Substitutions in a minibinder against UPF0201 protein NCS_11907

The target is UPF0201 protein NCS_11907, from Nitrososphaerota.

Target sequence: MDELKIPNVVCKIEVYAAVNPSEDPDKVRLAVSHVILETDYQYKEGSIKATSNQLNSLVKIQETIKKHRTNKIYRRQMRFNTKGDTTWFYLNKQAAFVDVIAACEEAEESAMGPIKVILHSKDLDKVVDWLAPEMTE

Starting binder sequence: MSLEELIKKQIKKFIKRFKKRLKKRGGKMDKDELKDIIRSFFAELVFYLLEYFEDQIKEKEKQ

Structure prediction before any mutation:
Amino acid sequence: MDELKIPNVVCKIEVYAAVNPSEDPDKVRLAVSHVILETDYQYKEGSIKATSNQLNSLVKIQETIKKHRTNKIYRRQMRFNTKGDTTWFYLNKQAAFVDVIAACEEAEESAMGPIKVILHSKDLDKVVDWLAPEMTE
Amino acid sequence: MSLEELIKKQIKKFIKRFKKRLKKRGGKMDKDELKDIIRSFFAELVFYLLEYFEDQIKEKEKQ
Repeated sequence: MDELKIPNVVCKIEVYAAVNPSEDPDKVRLAVSHVILETDYQYKEGSIKATSNQLNSLVKIQETIKKHRTNKIYRRQMRFNTKGDTTWFYLNKQAAFVDVIAACEEAEESAMGPIKVILHSKDLDKVVDWLAPEMTE
Repeated sequence: MSLEELIKKQIKKFIKRFKKRLKKRGGKMDKDELKDIIRSFFAELVFYLLEYFEDQIKEKEKQ
């Protein structure tokens, strides 16, 4: 069992996933629930919105990044997307339906849209380093 | 849409995604990133296959 050393930092997490007319809102909510834990859900204006103020909500993503050694993929996205105290990255929504956490580099890679994970923190560097630590070697 | 057409569509999507990402990387891609793309392809294929057969079951129940 991996030891989770969640940094003592404040981070607001917002997750968005579109619910297209051909999609079942309950299935999209389920897909989001596979990738983010212990969140509050809202269905608003054709999208599922999940929110959390706990880094604990990102544990499944963090463990997957470690297991699959995909640190560079996620760090590249988060560093490119950083603006002030905020960054984001995409996850593959269709993969999430079947309980697979996989990166989605561009929104256009998914016809039905990706899952967007947005992170807000005054200590964003610490959050990024915990979520997707730099790989030595 | 037939099962064959569904599978062909997913393969075409995977090839397009792979080529686009490879081009963005200058023709050289990290092994772990390649595995992630392959992982995405199979996860999406599983999703669409499940949707396909679920729909087939529903059509049978209407008859």

Every structure here, and every gain, loss or lack of change, is computed rather than measured.

1. Q: In the starting binder, our first baseline, Lys13 has no lasting target contact and Ala43 rests against the target's Ala95 and Val100. What does K13R + A43G do?
A: It gives a predicted gain and becomes the baseline. Arg13 hydrogen-bonds to the backbone of target Glu109 and lies against Ala111, while Gly43 only grazes the target. Binder Arg39 loses its hydrogen bond to target His68 and its contact with Val100. Either arginine's reach or glycine's small size could explain the gain.

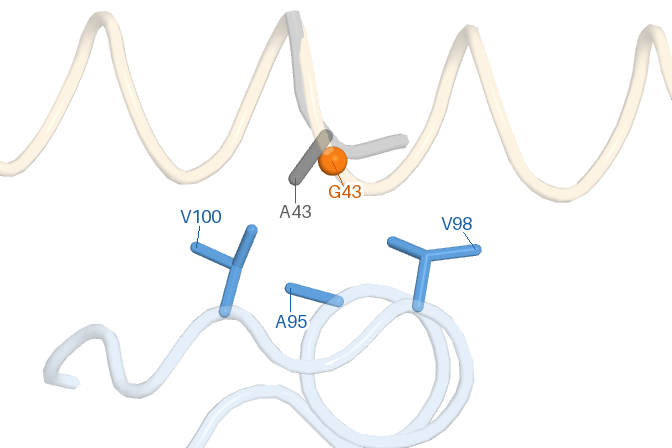
A43G, with the old side chain in gray, the new residue in orange, and target Ala95, Val98 and Val100 in blue. In every panel, a dashed line is a polar contact in that particular model; the text counts only contacts that most of the models share.

2. Q: Binder Arg17 touches target Glu109 and bonds to its backbone, Asp32 meets target Arg69, and Val46 meets target Val98. Binder Asp36 sits against target Thr70, Ile73 and Ala102, bonding to the Ala103 backbone. How does R17L + D32Y + D36N + V46I fare?
A: This mutant is expected to enhance affinity and is carried forward. Leu17, Tyr32 and Ile46 keep the same partners, though Leu17 lacks the hydrogen bond. Asn36 keeps its bond and trades packing against Thr70 for Ala103. Binder Arg13 adds a bond to the target's Glu108 backbone, and Arg39 regains its bond to target His68. Removing a charge from a largely nonpolar patch may help, but no substitution is isolated.

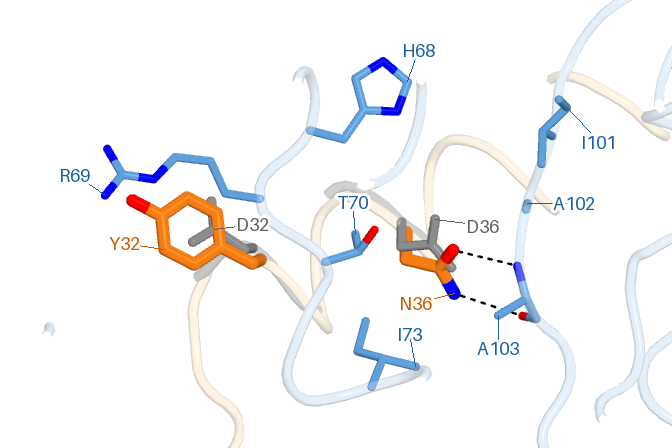
D36N and D32Y near target Arg69, Thr70, Ile73, Ala102 and Ala103.

3. Q: Binder Tyr32 touches target Arg69, Arg39 and Ser40 hydrogen-bond to target His68 and Asn92 respectively, and Phe47 lies against target Gln94 and Phe97. What follows from Y32Q + R39L + S40E + F47V?
A: A large predicted loss, so the baseline stays. Gln32 gains hydrogen bonds to the target backbone, but Leu39 cannot bond to His68, Glu40 brings negative charge near target Glu109, and Val47 exchanges Phe97 for target Val98. Repulsion and lost aromatic packing may outweigh the added bonds.

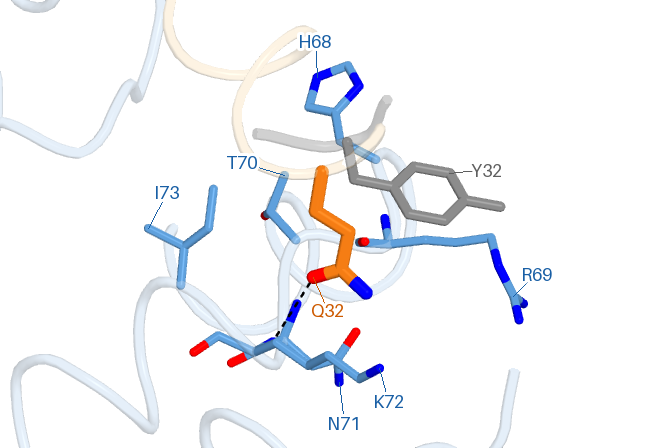
Y32Q beside the target stretch from His68 to Ile73.

4. Q: Binder Arg21 forms salt bridges with target Glu105 and Glu109, and Tyr48 leans on target Gln94 and Ala111. What about R21K + Y48S?
A: The result is a predicted gain, and this mutant becomes the baseline. Lys21 keeps both bridges, Ser48 only brushes Gln94, and binder Ser40 loses its bond to target Asn92. These contacts do not explain the improvement.

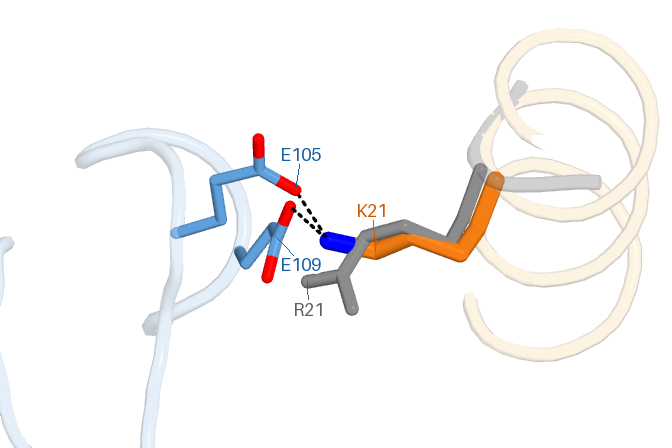
R21K with target Glu105 and Glu109.

5. Q: Binder Lys8, Gln10, Ile15 and Tyr52 have no regular partners on the target. How does K8E + Q10H + I15A + Y52W compare?
A: Predicted affinity is essentially unchanged, and the baseline stands. The new residues find no partners either, which probably explains why even a charge reversal is tolerated.

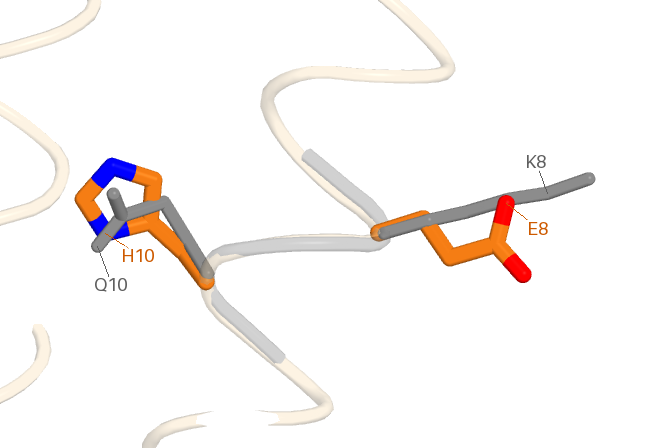
K8E and Q10H, with no target residue close enough to draw.

6. Q: Binder Leu17 rests on target Glu109, while Lys9, Ile15 and Asp55 do not engage the target. What does K9R + I15A + L17I + D55E bring?
A: No appreciable predicted change, so it is not adopted. Ile17 still meets Glu109, and the others stay out of contact. The two similarly sized nonpolar side chains seem interchangeable here.

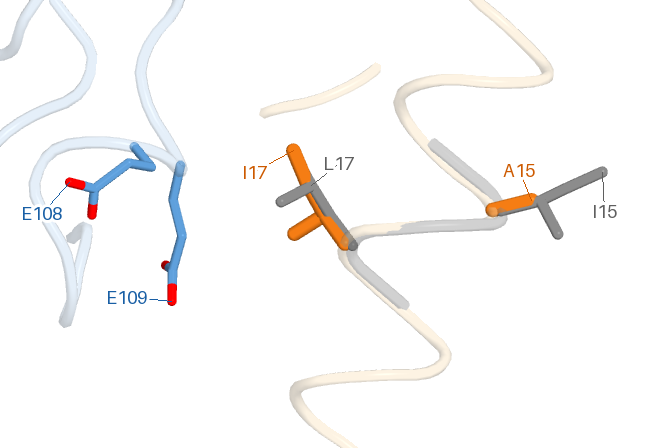
L17I and I15A, with target Glu108 and Glu109.

7. Q: Binder Lys21 pairs with target Glu105 and Glu109, and Phe47 covers target Gln94 and Phe97. What happens with K21A + F47S?
A: It is expected to reduce affinity greatly and is set aside. Ala21 loses touch with the target, and Ser47 offers a hydrogen bond to the Gln94 backbone in place of the ring's packing. Binder Glu51 also loses its salt bridge to target Lys27. Lost charge pairing and lost packing plausibly both contribute.

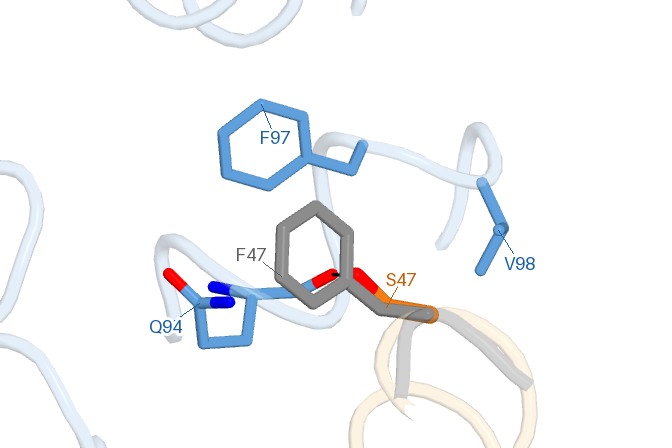
F47S facing target Gln94, Phe97 and Val98.

8. Q: Binder Arg13 bonds to the backbone of target Glu108 and Glu109 and touches Ala111, while binder Lys21 bridges target Glu105 and Glu109. Where does R13N + K21N land?
A: At a predicted loss, leaving the baseline in place. Asn13 holds no contact, and Asn21 scarcely reaches the glutamates. Asparagine, short and neutral, appears poorly suited to this acidic stretch, although binder Lys24 picks up a bridge to Glu109.

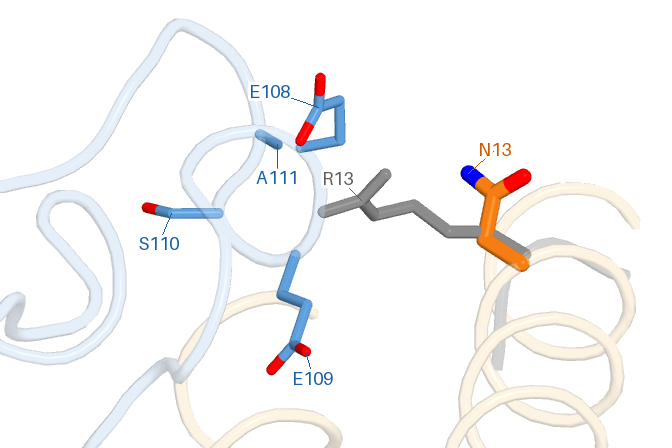
R13N near target Glu108, Glu109, Ser110 and Ala111.

9. Q: Binder Arg39 touches and hydrogen-bonds to target His68, and Phe47 meets target Gln94 and Phe97. What is the effect of R39F + F47S?
A: The pair is expected to reduce affinity and is dropped. Phe39 lies against target His68 and Val100 without the hydrogen bond. Ser47 touches Gln94 and bonds to its backbone but misses Phe97, and binder Glu51 again parts from target Lys27. The loss is milder than in mutant 7, suggesting that K21A added to the cost there or that Phe39 compensates here.

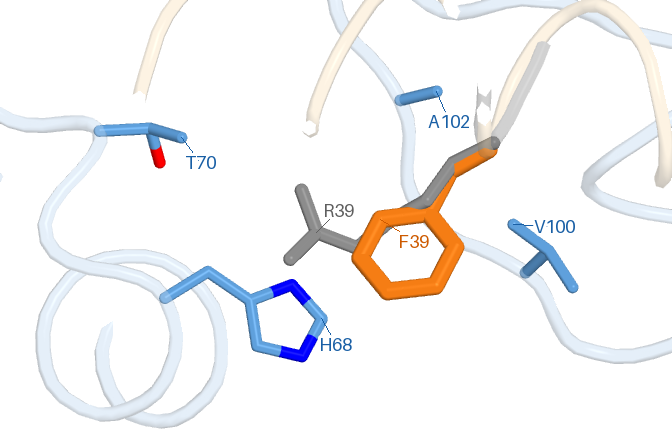
R39F among target His68, Thr70, Val100 and Ala102.

10. Q: Neither Phe41 nor Phe53 of the binder stays in contact with the target. What comes of F41A + F53I?
A: Predicted affinity holds about level, and the baseline is kept. Neither replacement engages the target, though binder Ser40 regains its bond to target Asn92. These rings appear dispensable for the modelled interface.

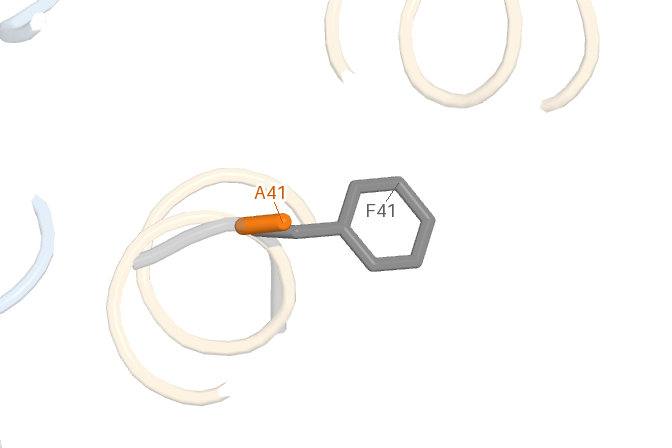
F41A, with no target residue near enough to show.

11. Q: Binder Ile7 and Ile57 lack persistent target contacts. How does I7V + I57Q turn out?
A: It is predicted to be neutral and is not carried forward. Val7 and Gln57 also lack partners, so their size and polarity probably matter little to the interface.

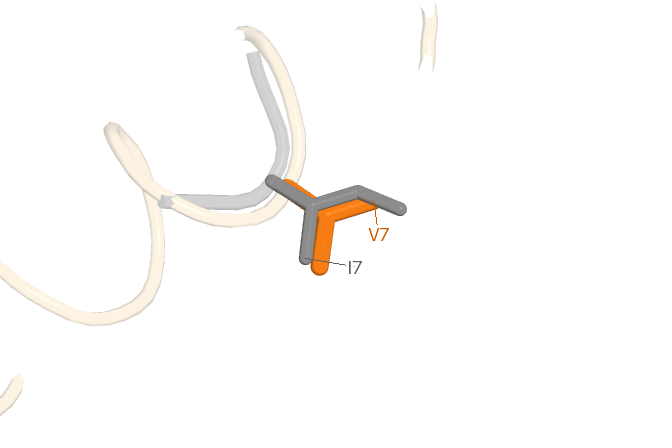
I7V, with no target residue within drawing distance.

12. Q: Binder Lys21 bridges target Glu105 and Glu109, and Phe47 sits against target Gln94 and Phe97. What should we expect from K21E + F47L?
A: A large predicted loss, and the baseline remains. Leu47 keeps both partners, but Glu21 places a negative charge beside both glutamates. Binder Arg13 also loses its hold on target Glu108 and Ala111. Repulsion is the likeliest cause, though a cost from leucine cannot be excluded.

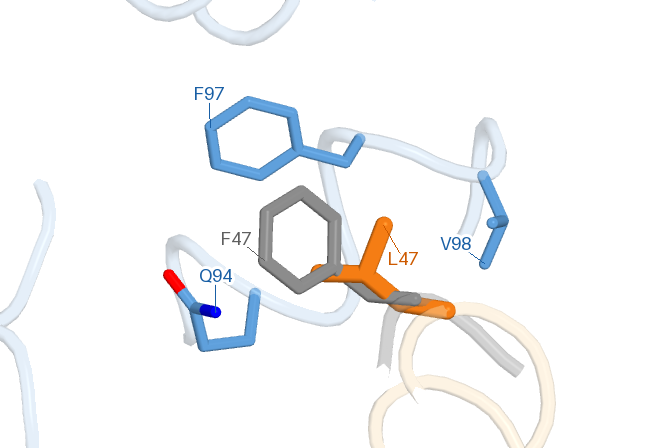
F47L against target Gln94, Phe97 and Val98.

13. Q: Binder Ser2, in the loop at the start of the chain, has no target partner, and Leu17 touches target Glu109. What does S2T + L17I change?
A: Little in predicted affinity, so the baseline stays. Thr2 remains unengaged and Ile17 keeps the Glu109 contact. As in mutant 6, isoleucine seems to serve as well as leucine.

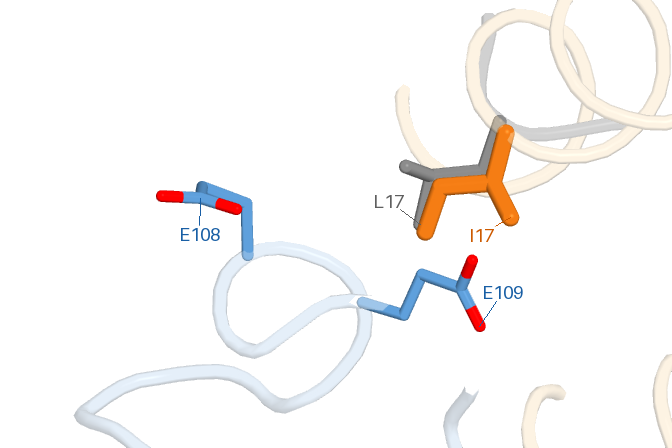
L17I beside target Glu108 and Glu109.

14. Q: Binder Lys21 pairs with target Glu105 and Glu109. Binder Asn36 nestles against target Ile73, Ala102 and Ala103, bonding to the Ala103 backbone. How does K21Y + N36M fare?
A: It is expected to reduce affinity sharply and is discarded. Tyr21 only skims the glutamates. Met36 keeps the packing and adds target Thr70, but loses the backbone bond. Extra nonpolar contact apparently cannot replace the polar interactions lost at these positions.

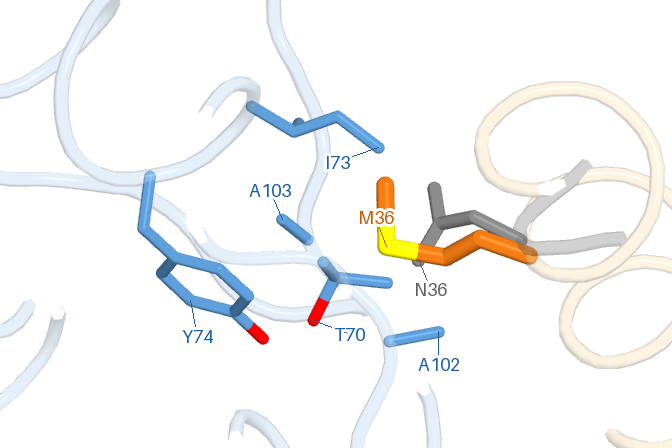
N36M among target Thr70, Ile73, Tyr74, Ala102 and Ala103.

15. Q: In the baseline, binder Tyr32 both touches and hydrogen-bonds to target Arg69, while Gly43 lightly brushes target Gln94, Ala95 and Val98. What results from Y32D + G43M?
A: The predicted loss is large, and the baseline holds. Asp32 touches Arg69 without the bond, and Met43 presses against target Ala95, Val98 and Val100. Meanwhile binder Lys24, Asn36 and Glu44 lose contacts with target Glu105, Ala102 and Ala111 respectively. Bulk at position 43 may wedge the binder's second helix out of place.

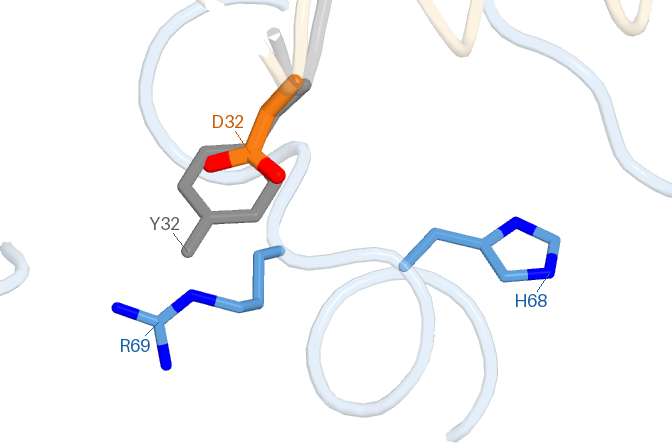
Y32D with target His68 and Arg69.

16. Q: Binder Tyr32 lies against and bonds to target Arg69, whereas Ile37 has no lasting target contact. What does Y32D + I37L do?
A: It leaves predicted affinity about the same and is not adopted. Asp32 again touches Arg69 without the hydrogen bond, and Leu37 gains no regular partner. That bond seems expendable, which points to G43M as the main cost in mutant 15.

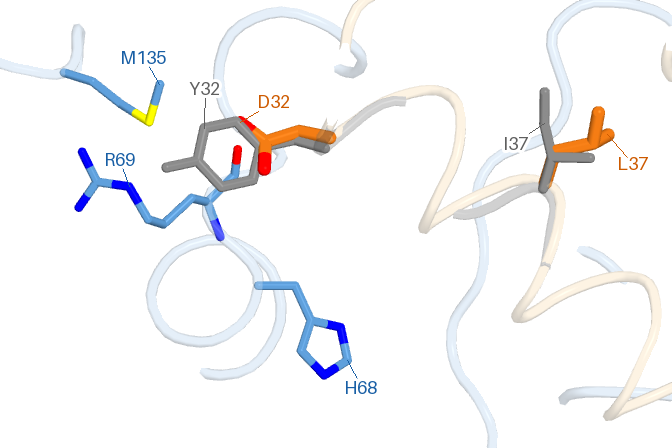
Y32D and I37L, with target His68, Arg69 and Met135.

17. Q: Given binder Tyr32 on target Arg69, and binder Gly43 just grazing target Gln94, Ala95 and Val98, how does Y32W + G43F compare?
A: This mutant is expected to reduce affinity greatly, so the baseline stands. Trp32 keeps the Arg69 packing but not the bond. Phe43 meets target Ala95, Val98 and Val100, and binder Lys24, Asn36 and Glu44 lose the same contacts as with methionine. The repeated pattern suggests crowding at position 43.

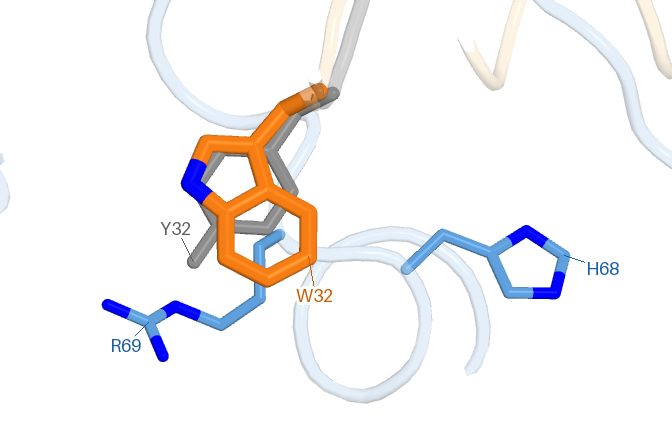
Y32W next to target His68 and Arg69.

18. Q: Binder Gly43 skims target Gln94, Ala95 and Val98, and one helical turn along, Phe47 rests on target Gln94 and Phe97. What follows from G43Y + F47T?
A: A large predicted loss, and neither substitution is kept. Tyr43 lies against target Ala95, Val98 and Val100, while Thr47 touches and bonds to Gln94 but gives up Phe97. Binder Lys24 and Asn36 again lose contacts. Crowding and the missing ring at position 47 probably both contribute.

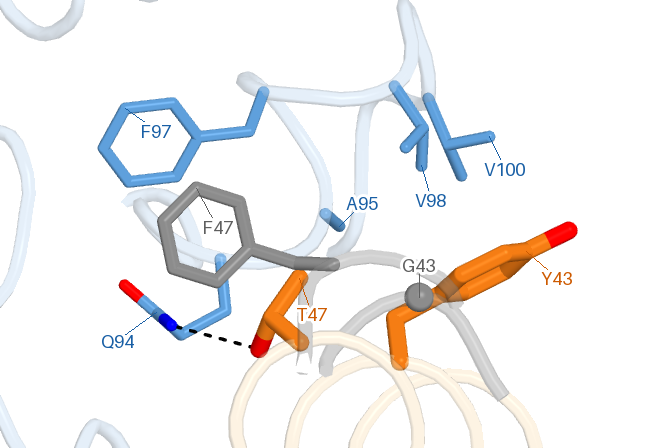
G43Y and F47T facing target Gln94, Ala95, Phe97, Val98 and Val100.

The best design overall is mutant 4, a large predicted gain over the start. It carries K13R + R17L + R21K + D32Y + D36N + A43G + V46I + Y48S.

Final binder sequence: MSLEELIKKQIKRFIKLFKKKLKKRGGKMDKYELKNIIRSFFGELIFSLLEYFEDQIKEKEKQ

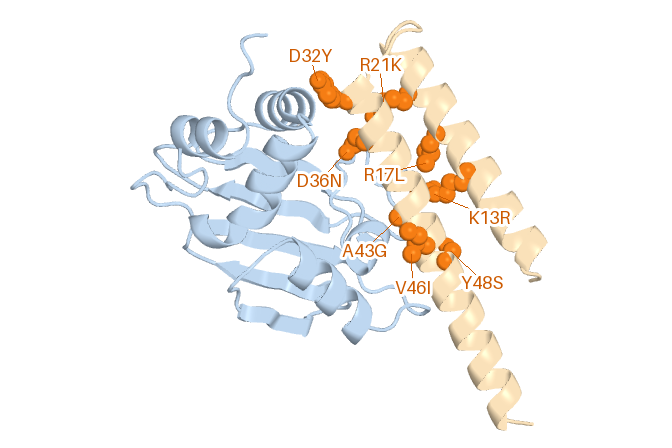
The whole final complex, with the target pale blue, the binder pale orange, and side chains that differ from the start as orange spheres.

What does this target want? On the binder's first helix, the predictions favor long, positive side chains facing the target's acidic stretch from Glu105 to Glu109: Arg13 for backbone hydrogen bonds, and Lys21, alongside Lys24 and Arg25, for salt bridges. Leucine or isoleucine suits position 17.

On the second helix, they favor Asn36 bonding to the target's Ala103 backbone, tiny Gly43 opposite target Ala95 and Val98, and Phe47 against target Gln94 and Phe97. The best design also keeps Arg39 on target His68, Glu44 on target Asn92, Ile46 on target Val98, and Glu51 and Glu54 paired with target Lys27. Binder position 32 appears more forgiving.

Because substitutions always come in groups, these preferences are inferences. The predictions argue against a neutral or negative residue at binder position 21, bulk at 43 and a small side chain at 47, even where the replacement makes new contacts of its own.